Q: The target is an SRPBCC family protein: MGHGSSEDQPPDGAGDGPWRKACRSFPAHGRARSVLGTTVGEVRSRVSVPCSPHTVWETATDWAGQQRWMLGTFVRVTGGDGQGPGSELMAFTGFGDIGVVDTMRITQWQPPVCCVVRHEGKLIRGSGGFTVVGDETGTGFEWWERFELPAVLLPLWWLLKPLVVWGLDRSLRRFRDRCVLVGRAEA

The starting binder is: PPPSEEEFDKIFPDIMRLKKEMKENGDDDDLSVYIKGKKPSPSSYFLAIFVVLLNFFFYFFFD

Predicted structure:
């Protein structure tokens, strides 16, 4: 019986400010329970965007347009309309004739604030999502992932994690730039 | 090199066909690694790590 869904029990966000309070399923730091033989690899990144929360939300939830800012990734809706819980998405990261397929299902949808997905594939499992909140300089955008990893892969994860964080940070800077372009086109 | 949007537009239907075929054959496993012209195998998961590294290398040095 799996009880490893700590993302379903968000703790109070006293130390995390408004970013964590916007999305009740977003897990607190490092308290996820390991399921037998499985550990959790976590990453997150934040960026401030000089655009309205509406523009940020619309850019973030334009799944087919994600390829314009997320490094190396194409996303398509594969079930439902992509705009609510139960919708299914597929992300693809490829090089040459080979690629990795990431299958996801939306589990929380609170426009314009919060989207949470469950990674349901054989290779990529866990939870991820993003939140949108206002801040002093515009709109804050946070992307997080909690990957469920076999314990034997933990050393590899620790080796690769800085690279994953770098890629996510770079992608969020491109996201900010994309939001600015979208905002100009809407103006 | 990572695929272009045009190349992905050809890859995506192929992925969807493969997923459908796996489901029809009673294979409940999700398609997690795609190789053009080949069926996934257990060793394909090591290739997934390689693909991720090549993407980081490409974007680190060429973006």
């Amino acid at each position: 019986m799996g009880h490893g869904s700590s993302e379903d029990q968000p703790p109070d966000g006293a130390g995390d400010g408004p970013w964590r309070k916007a999305c009740r399923s977003f897990p607190a730091h490092g308290r996820a329970r390991s399921v037998l033989g499985t550990t959790v690899g976590e990453v997150r990144s934040r960026v401030s965007v000089p655009c309205s929360p509406h523009t940020v939300w619309e850019t973030a939830t334009d799944w087919a347009g994600q390829q314009r800012w997320m490094l190396g990734t194409f996303v398509r809706v594969t079930g439902g309309d992509g705009q609510g819980p139960g919708s299914e998405l597929m992300a693809f990261t490829g090089f040459g004739d080979i690629g990795v397929v990431d299958t996801m299902r939306i589990t929380q949808w609170q426009p314009p604030v919060c989207c949470v997905v469950r990674h349901e594939g054989k290779l990529i499992r866990g939870s991820g999502g993003f939140t949108v909140v206002g801040d002093e300089t515009g709109t804050g955008f946070e992307w997080w992932e909690r990957f469920e990893l076999p314990a034997v892969l933990l050393p590899l994860w620790w080796l690769l994690k800085p690279l994953v964080v770098w890629g996510l940070d770079r992608s969020l800077r491109r996201f900010r730039d994309r939001c600015v372009l979208v905002g100009r086109a809407e103006a | 090199p990572p695929p272009s949007e045009e190349e992905f537009d050809k890859i995506f239907p192929d992925i969807m066909r493969l997923k459908k075929e796996m489901k029809e054959n009673g294979d409940d496993d999700d398609l997690s690694v795609y190789i053009k012209g080949k069926k996934p195998s257990p060793s394909s998961y090591f290739l997934a790590i390689f693909v991720v590294l090549l993407n980081f290398f490409f974007y680190f040095f060429f973006d």

A: All structures and binding outcomes here are computed predictions, and none comes from an assay.

Q: Quick check on Y59L in the binder: gain, loss, or wash?

A: A predicted loss. In the binder's second helix, Y59 rests against the target's L71 and G72, whereas leucine only grazes target W166. The smaller side chain probably cannot reach that loop.

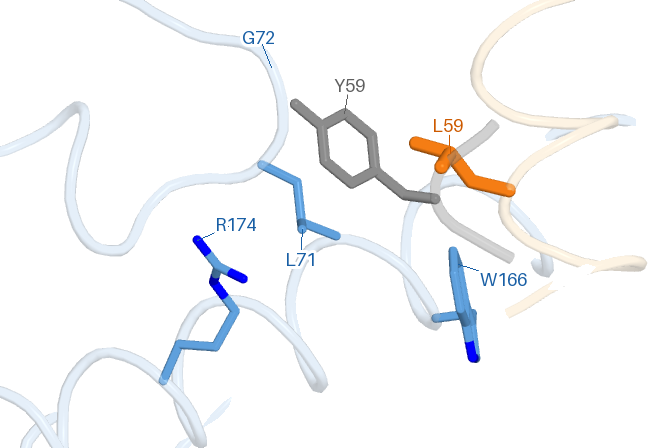
Y59L, with the old side chain gray, the new one orange, and target L71, G72, W166 and R174 blue. Throughout, dashed lines are the polar contacts of just the one model drawn; the text counts only contacts that most of the models share.

Q: I15R would impair recognition of the target. True?

A: True, predicted recognition is far worse. I15, in the first helix, sits on a hydrophobic patch formed by target M90, F92 and V101. The variant cannot be placed reliably, so its contacts are unknown, but burying a charge there is likely costly.

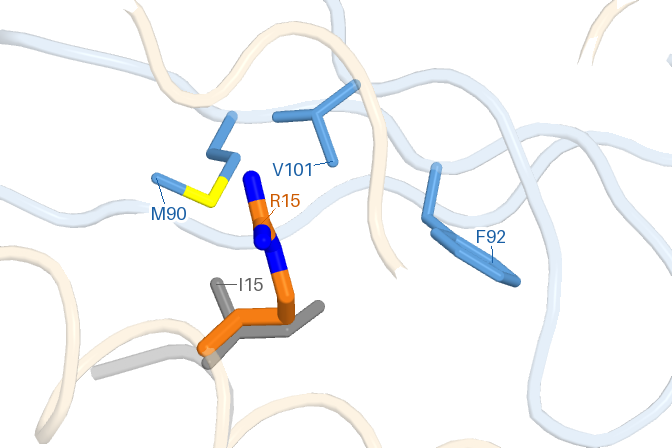
I15R, with target M90, F92 and V101.

Q: If V33L+Y34M+N55H were made, would binding suffer?

A: Yes, modelled binding suffers badly. On the binder's strand, V33 makes little contact, while Y34 lies against target F92 and shares a backbone hydrogen bond with G99. The second helix's N55 touches target T93 and bonds to the G94 backbone. No dependable arrangement emerges for the variant, and no single replacement can be blamed.

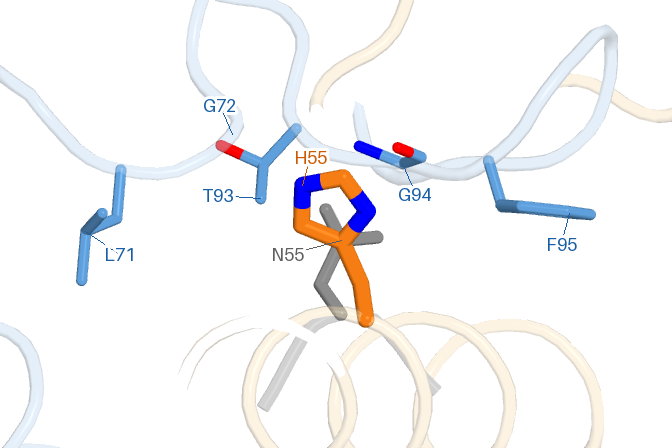
N55H, with target T93, G94 and F95.

Q: How about F12E+M16A+L53G: gain, loss, or wash?

A: A computed loss. In the first helix, F12 covers target R76, T78 and M90; glutamate keeps only R76, adding a salt bridge. A16 loses methionine's contact with target T78, and G53 in the second helix just brushes target L160, where leucine packs. The new charge pair seems not to repay the lost packing, and glycine may also loosen the helix.

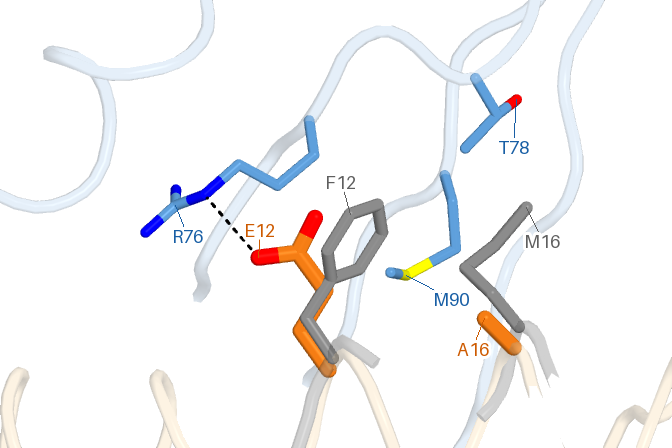
F12E+M16A, with target R76, T78 and M90.

Q: F8Y+S32L+I35K would impair recognition. Is that so?

A: It is, and the predicted drop is large. The first helix's F8 nestles among target F74, R76, M90 and F92. Binder loop residue S32 hydrogen-bonds to the target backbone at V101, K122 and L123, and the strand's I35 meets target I98. With no trustworthy placement for the variant, this trial cannot separate the three effects.

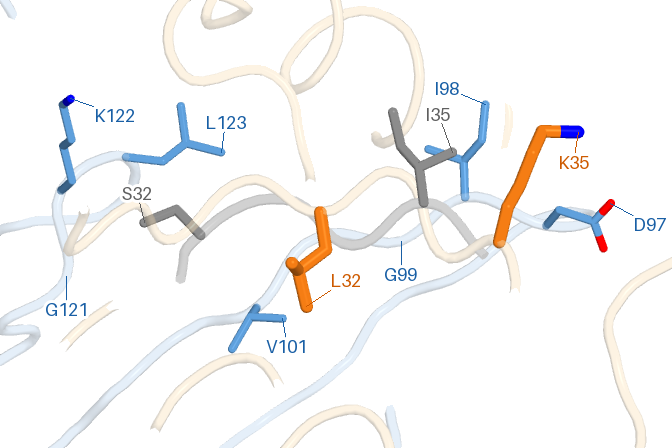
S32L+I35K, laid onto the earlier design's pose, with target I98, V101, K122 and L123.

Q: Would binding suffer with F8Q+K36Y+F60V?

A: Yes, it is expected to. Q8 hydrogen-bonds to target Q67 and R76 and still touches F74, but gives up M90 and F92. In a binder loop, Y36 keeps the backbone bond to target D97 and adds I98, while V60 in the second helix still meets target W166. Lost hydrophobic packing at position 8 is a plausible cause, though it is not isolated.

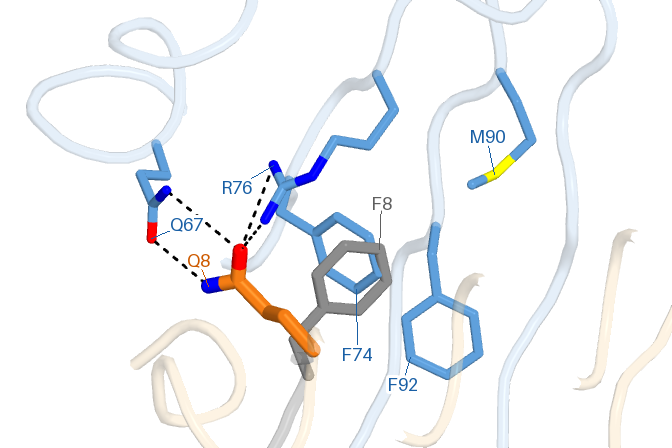
F8Q, with target Q67, F74, R76, M90 and F92.

Q: Is P1G a gain, a loss, or a wash?

A: A predicted gain, so this variant replaces the starting binder as the working design. Proline and glycine at the binder's N-terminus make the same backbone hydrogen bond with target G96, and binder D30 loses its bond to target T103. The contacts do not explain the improvement.

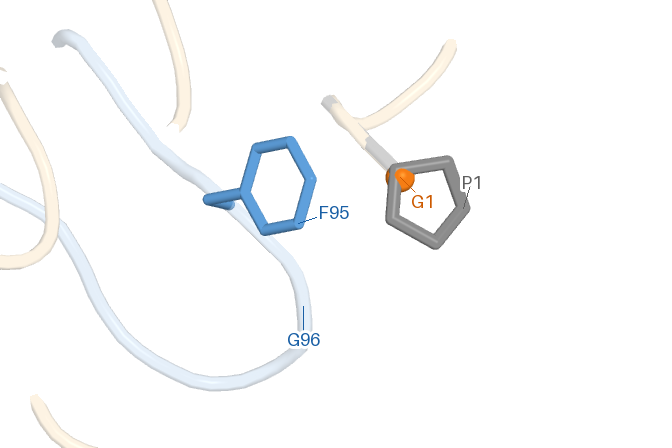
P1G, with target F95 and G96.

Q: F58Y would impair recognition. True?

A: Not true; modelled recognition improves, and Y58 joins the working design. Either ring at this second-helix position lies against target F95. Elsewhere, binder S43 picks up target L123, and binder Y45 reaches target P150 and L153. Those contacts may help, but the added hydroxyl has no evident partner on the target.

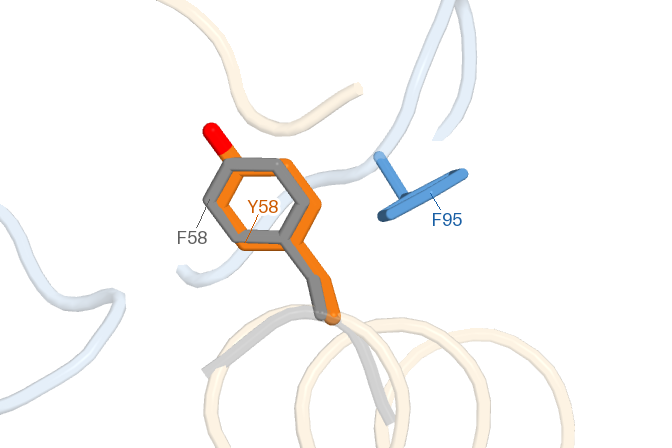
F58Y, with target F95.

Q: If F8Y were made alone, would binding suffer?

A: Yes, predicted binding falls sharply. Tyrosine keeps target F74 and F92 and hydrogen-bonds to the G72 backbone, but loses R76 and M90. Binder G1 also loses its bond to target G96. Accommodating the hydroxyl may displace the ring from a site that suits phenylalanine, which could also contribute to the earlier result with F8Y+S32L+I35K.

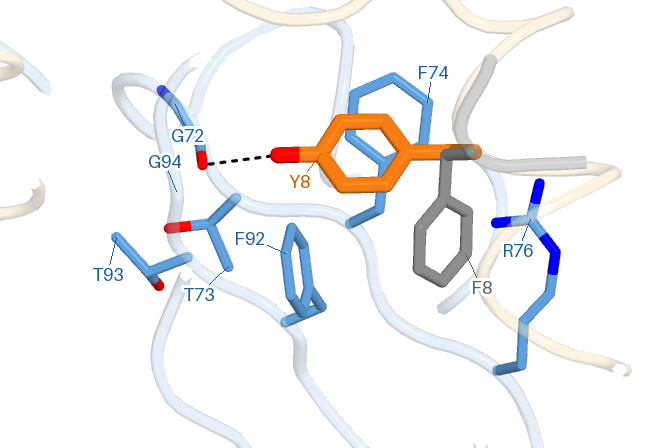
F8Y, with target G72, F74, R76 and F92.

Q: Quick check on V51A: gain, loss, or wash?

A: A computed wash, so the working design keeps valine. From the second helix, V51 contacts target T93, G94, I98 and V100; alanine contacts F95 and I98. Nearby, binder A48 and V52 gain target G99 and T93, respectively, perhaps making up for the smaller side chain.

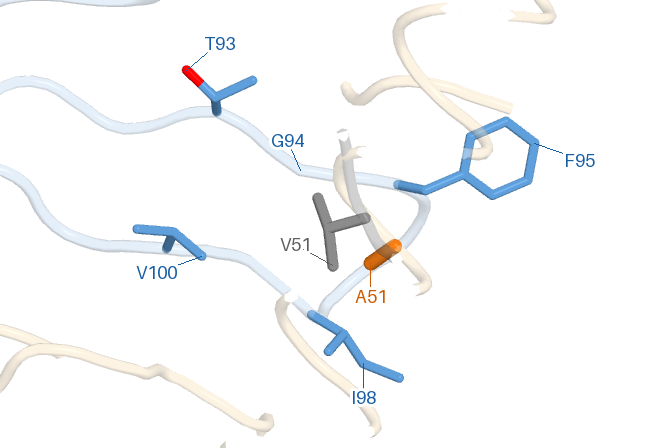
V51A, with target T93, G94, F95, I98 and V100.

Q: I15L+S32H+D63Q would impair recognition. Does that hold?

A: It does; recognition is predicted to weaken. L15 keeps isoleucine's hydrophobic partners. H32 retains the backbone pairing with target V101 but lacks serine's bond to the K122 backbone. At the binder's C-terminus, Q63 makes a hydrogen bond to target R170 in place of a salt bridge. The two polar changes look the likelier causes, though neither is tested alone.

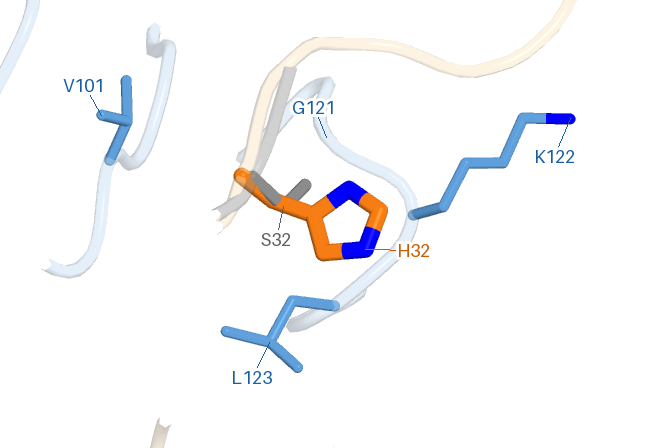
S32H, with target V101, G121, K122 and L123.

Q: If E7Q+V51A+N55M were made, would binding suffer?

A: No, predicted binding improves, and all three enter the working design. In the first helix, E7 has no stable target contact, while Q7 hydrogen-bonds to target D97, plausibly because like charges no longer repel. M55 trades asparagine's bond to the target G94 backbone for packing against L71, G72, G94 and F95, a largely nonpolar surface suited to a flexible hydrophobic chain. A51 again touches target F95 and I98. Since V51A alone is neutral, the gain probably needs one or both of the other replacements.

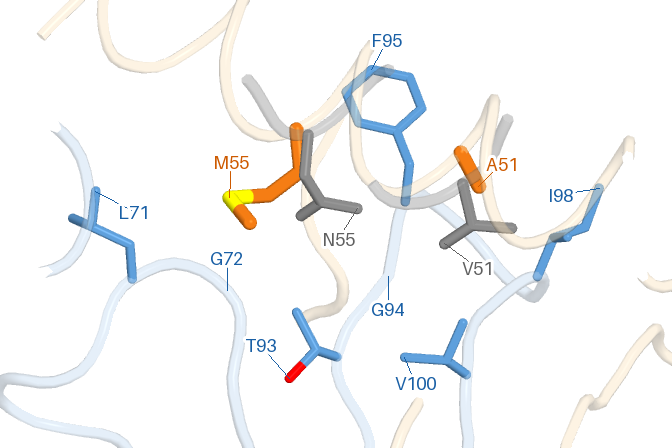
N55M+V51A, with target L71, G72, G94, F95 and I98.

Q: And E5M: gain, loss, or wash?

A: A wash in the predictions, and it is not carried forward. The first helix's E5 touches and hydrogen-bonds to target Q67, whereas methionine leans on target F74. A polar contact appears to be exchanged for a hydrophobic one of similar worth.

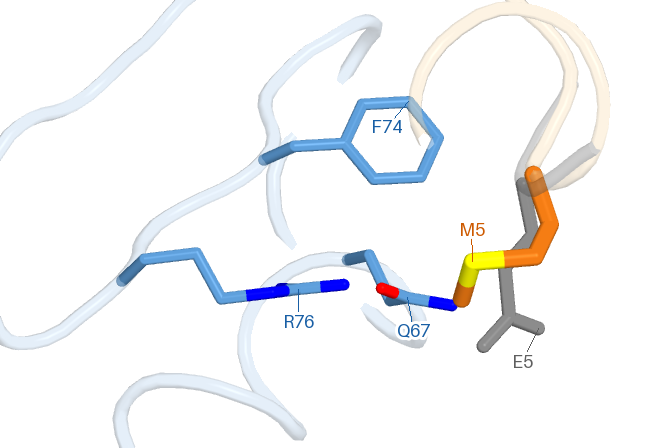
E5M, with target Q67, F74 and R76.

Q: I15Q+D30E+V33L would impair recognition. True?

A: True, and by a wide computed margin. In the working design, I15 only skims the hydrophobic patch; glutamine presses on target M90 and V101, possibly burying a polar group. In the binder's loop, E30 keeps target G121 and bonds to T103 but loses aspartate's contacts with K122, and binder D28 loses its salt bridge to that lysine. Position 33 stays marginal. The damage cannot be assigned to one replacement.

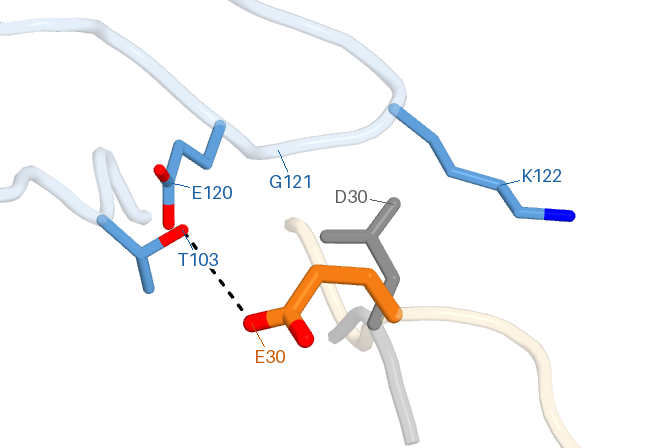
D30E, with target T103, G121 and K122.

Q: Would binding suffer with P2L+D30W+D63Y?

A: Yes, modelled binding weakens. Near the N-terminus, L2 meets target F95 just as proline does. W30 rests on target K122 but loses the bond to its backbone and the contact with G121. Y63 scarcely reaches target R170, and that salt bridge is gone. Removing acidic groups beside basic target residues is a reasonable explanation.

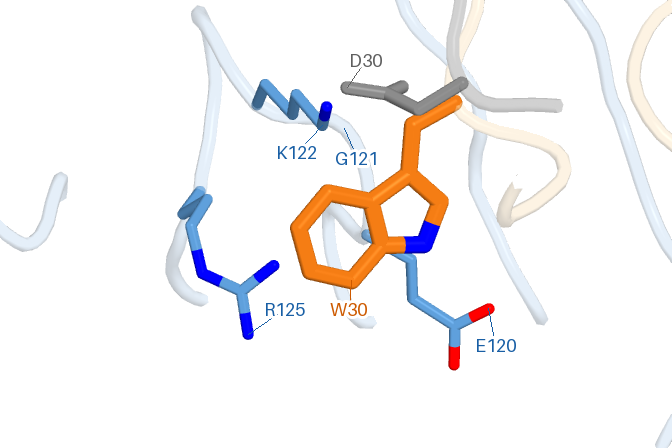
D30W, with target G121 and K122.

Q: Which design comes out best overall?

A: The one carrying P1G+E7Q+V51A+N55M+F58Y. It is predicted to bind far better than the starting binder, and its interface is modelled with confidence. Its sequence is: GPPSEEQFDKIFPDIMRLKKEMKENGDDDDLSVYIKGKKPSPSSYFLAIFAVLLMFFYYFFFD

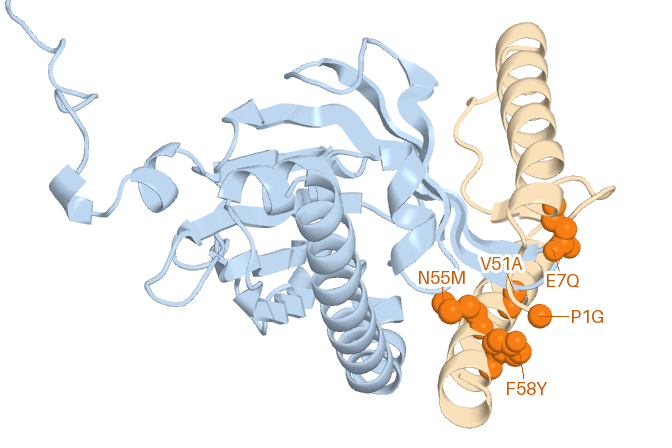
The whole final complex, with the target pale blue, the binder pale orange, and side chains that differ from the start as orange spheres.

Q: What does this target want from a binder?

A: The predictions favor hydrophobic packing edged with well-placed polar contacts. On the first helix, that means F8 against target F74, R76, M90 and F92, supported by F12 and M16, with a nonpolar residue at 15. On the second, they favor Y58 against target F95 and Y59 against target L71. M55 in the same region does well in combination with A51 and with Q7, which bonds to target D97. Binder position 5 tolerates glutamate or methionine, and 51 valine or alanine.

Between the helices, binder S32, Y34 and K36 pair with the target backbone at V101, G99 and D97. The favored designs keep a small polar residue at 32, and aspartates at 30 and 63 beside target K122 and R170, though that evidence comes from combined replacements.

The predictions argue against polar groups at binder positions 8 and 15, bulk at 30 and 32, and shrinking Y59 to leucine. They also show that a new hydrogen bond or salt bridge can accompany a worse design when hydrophobic packing is lost with it.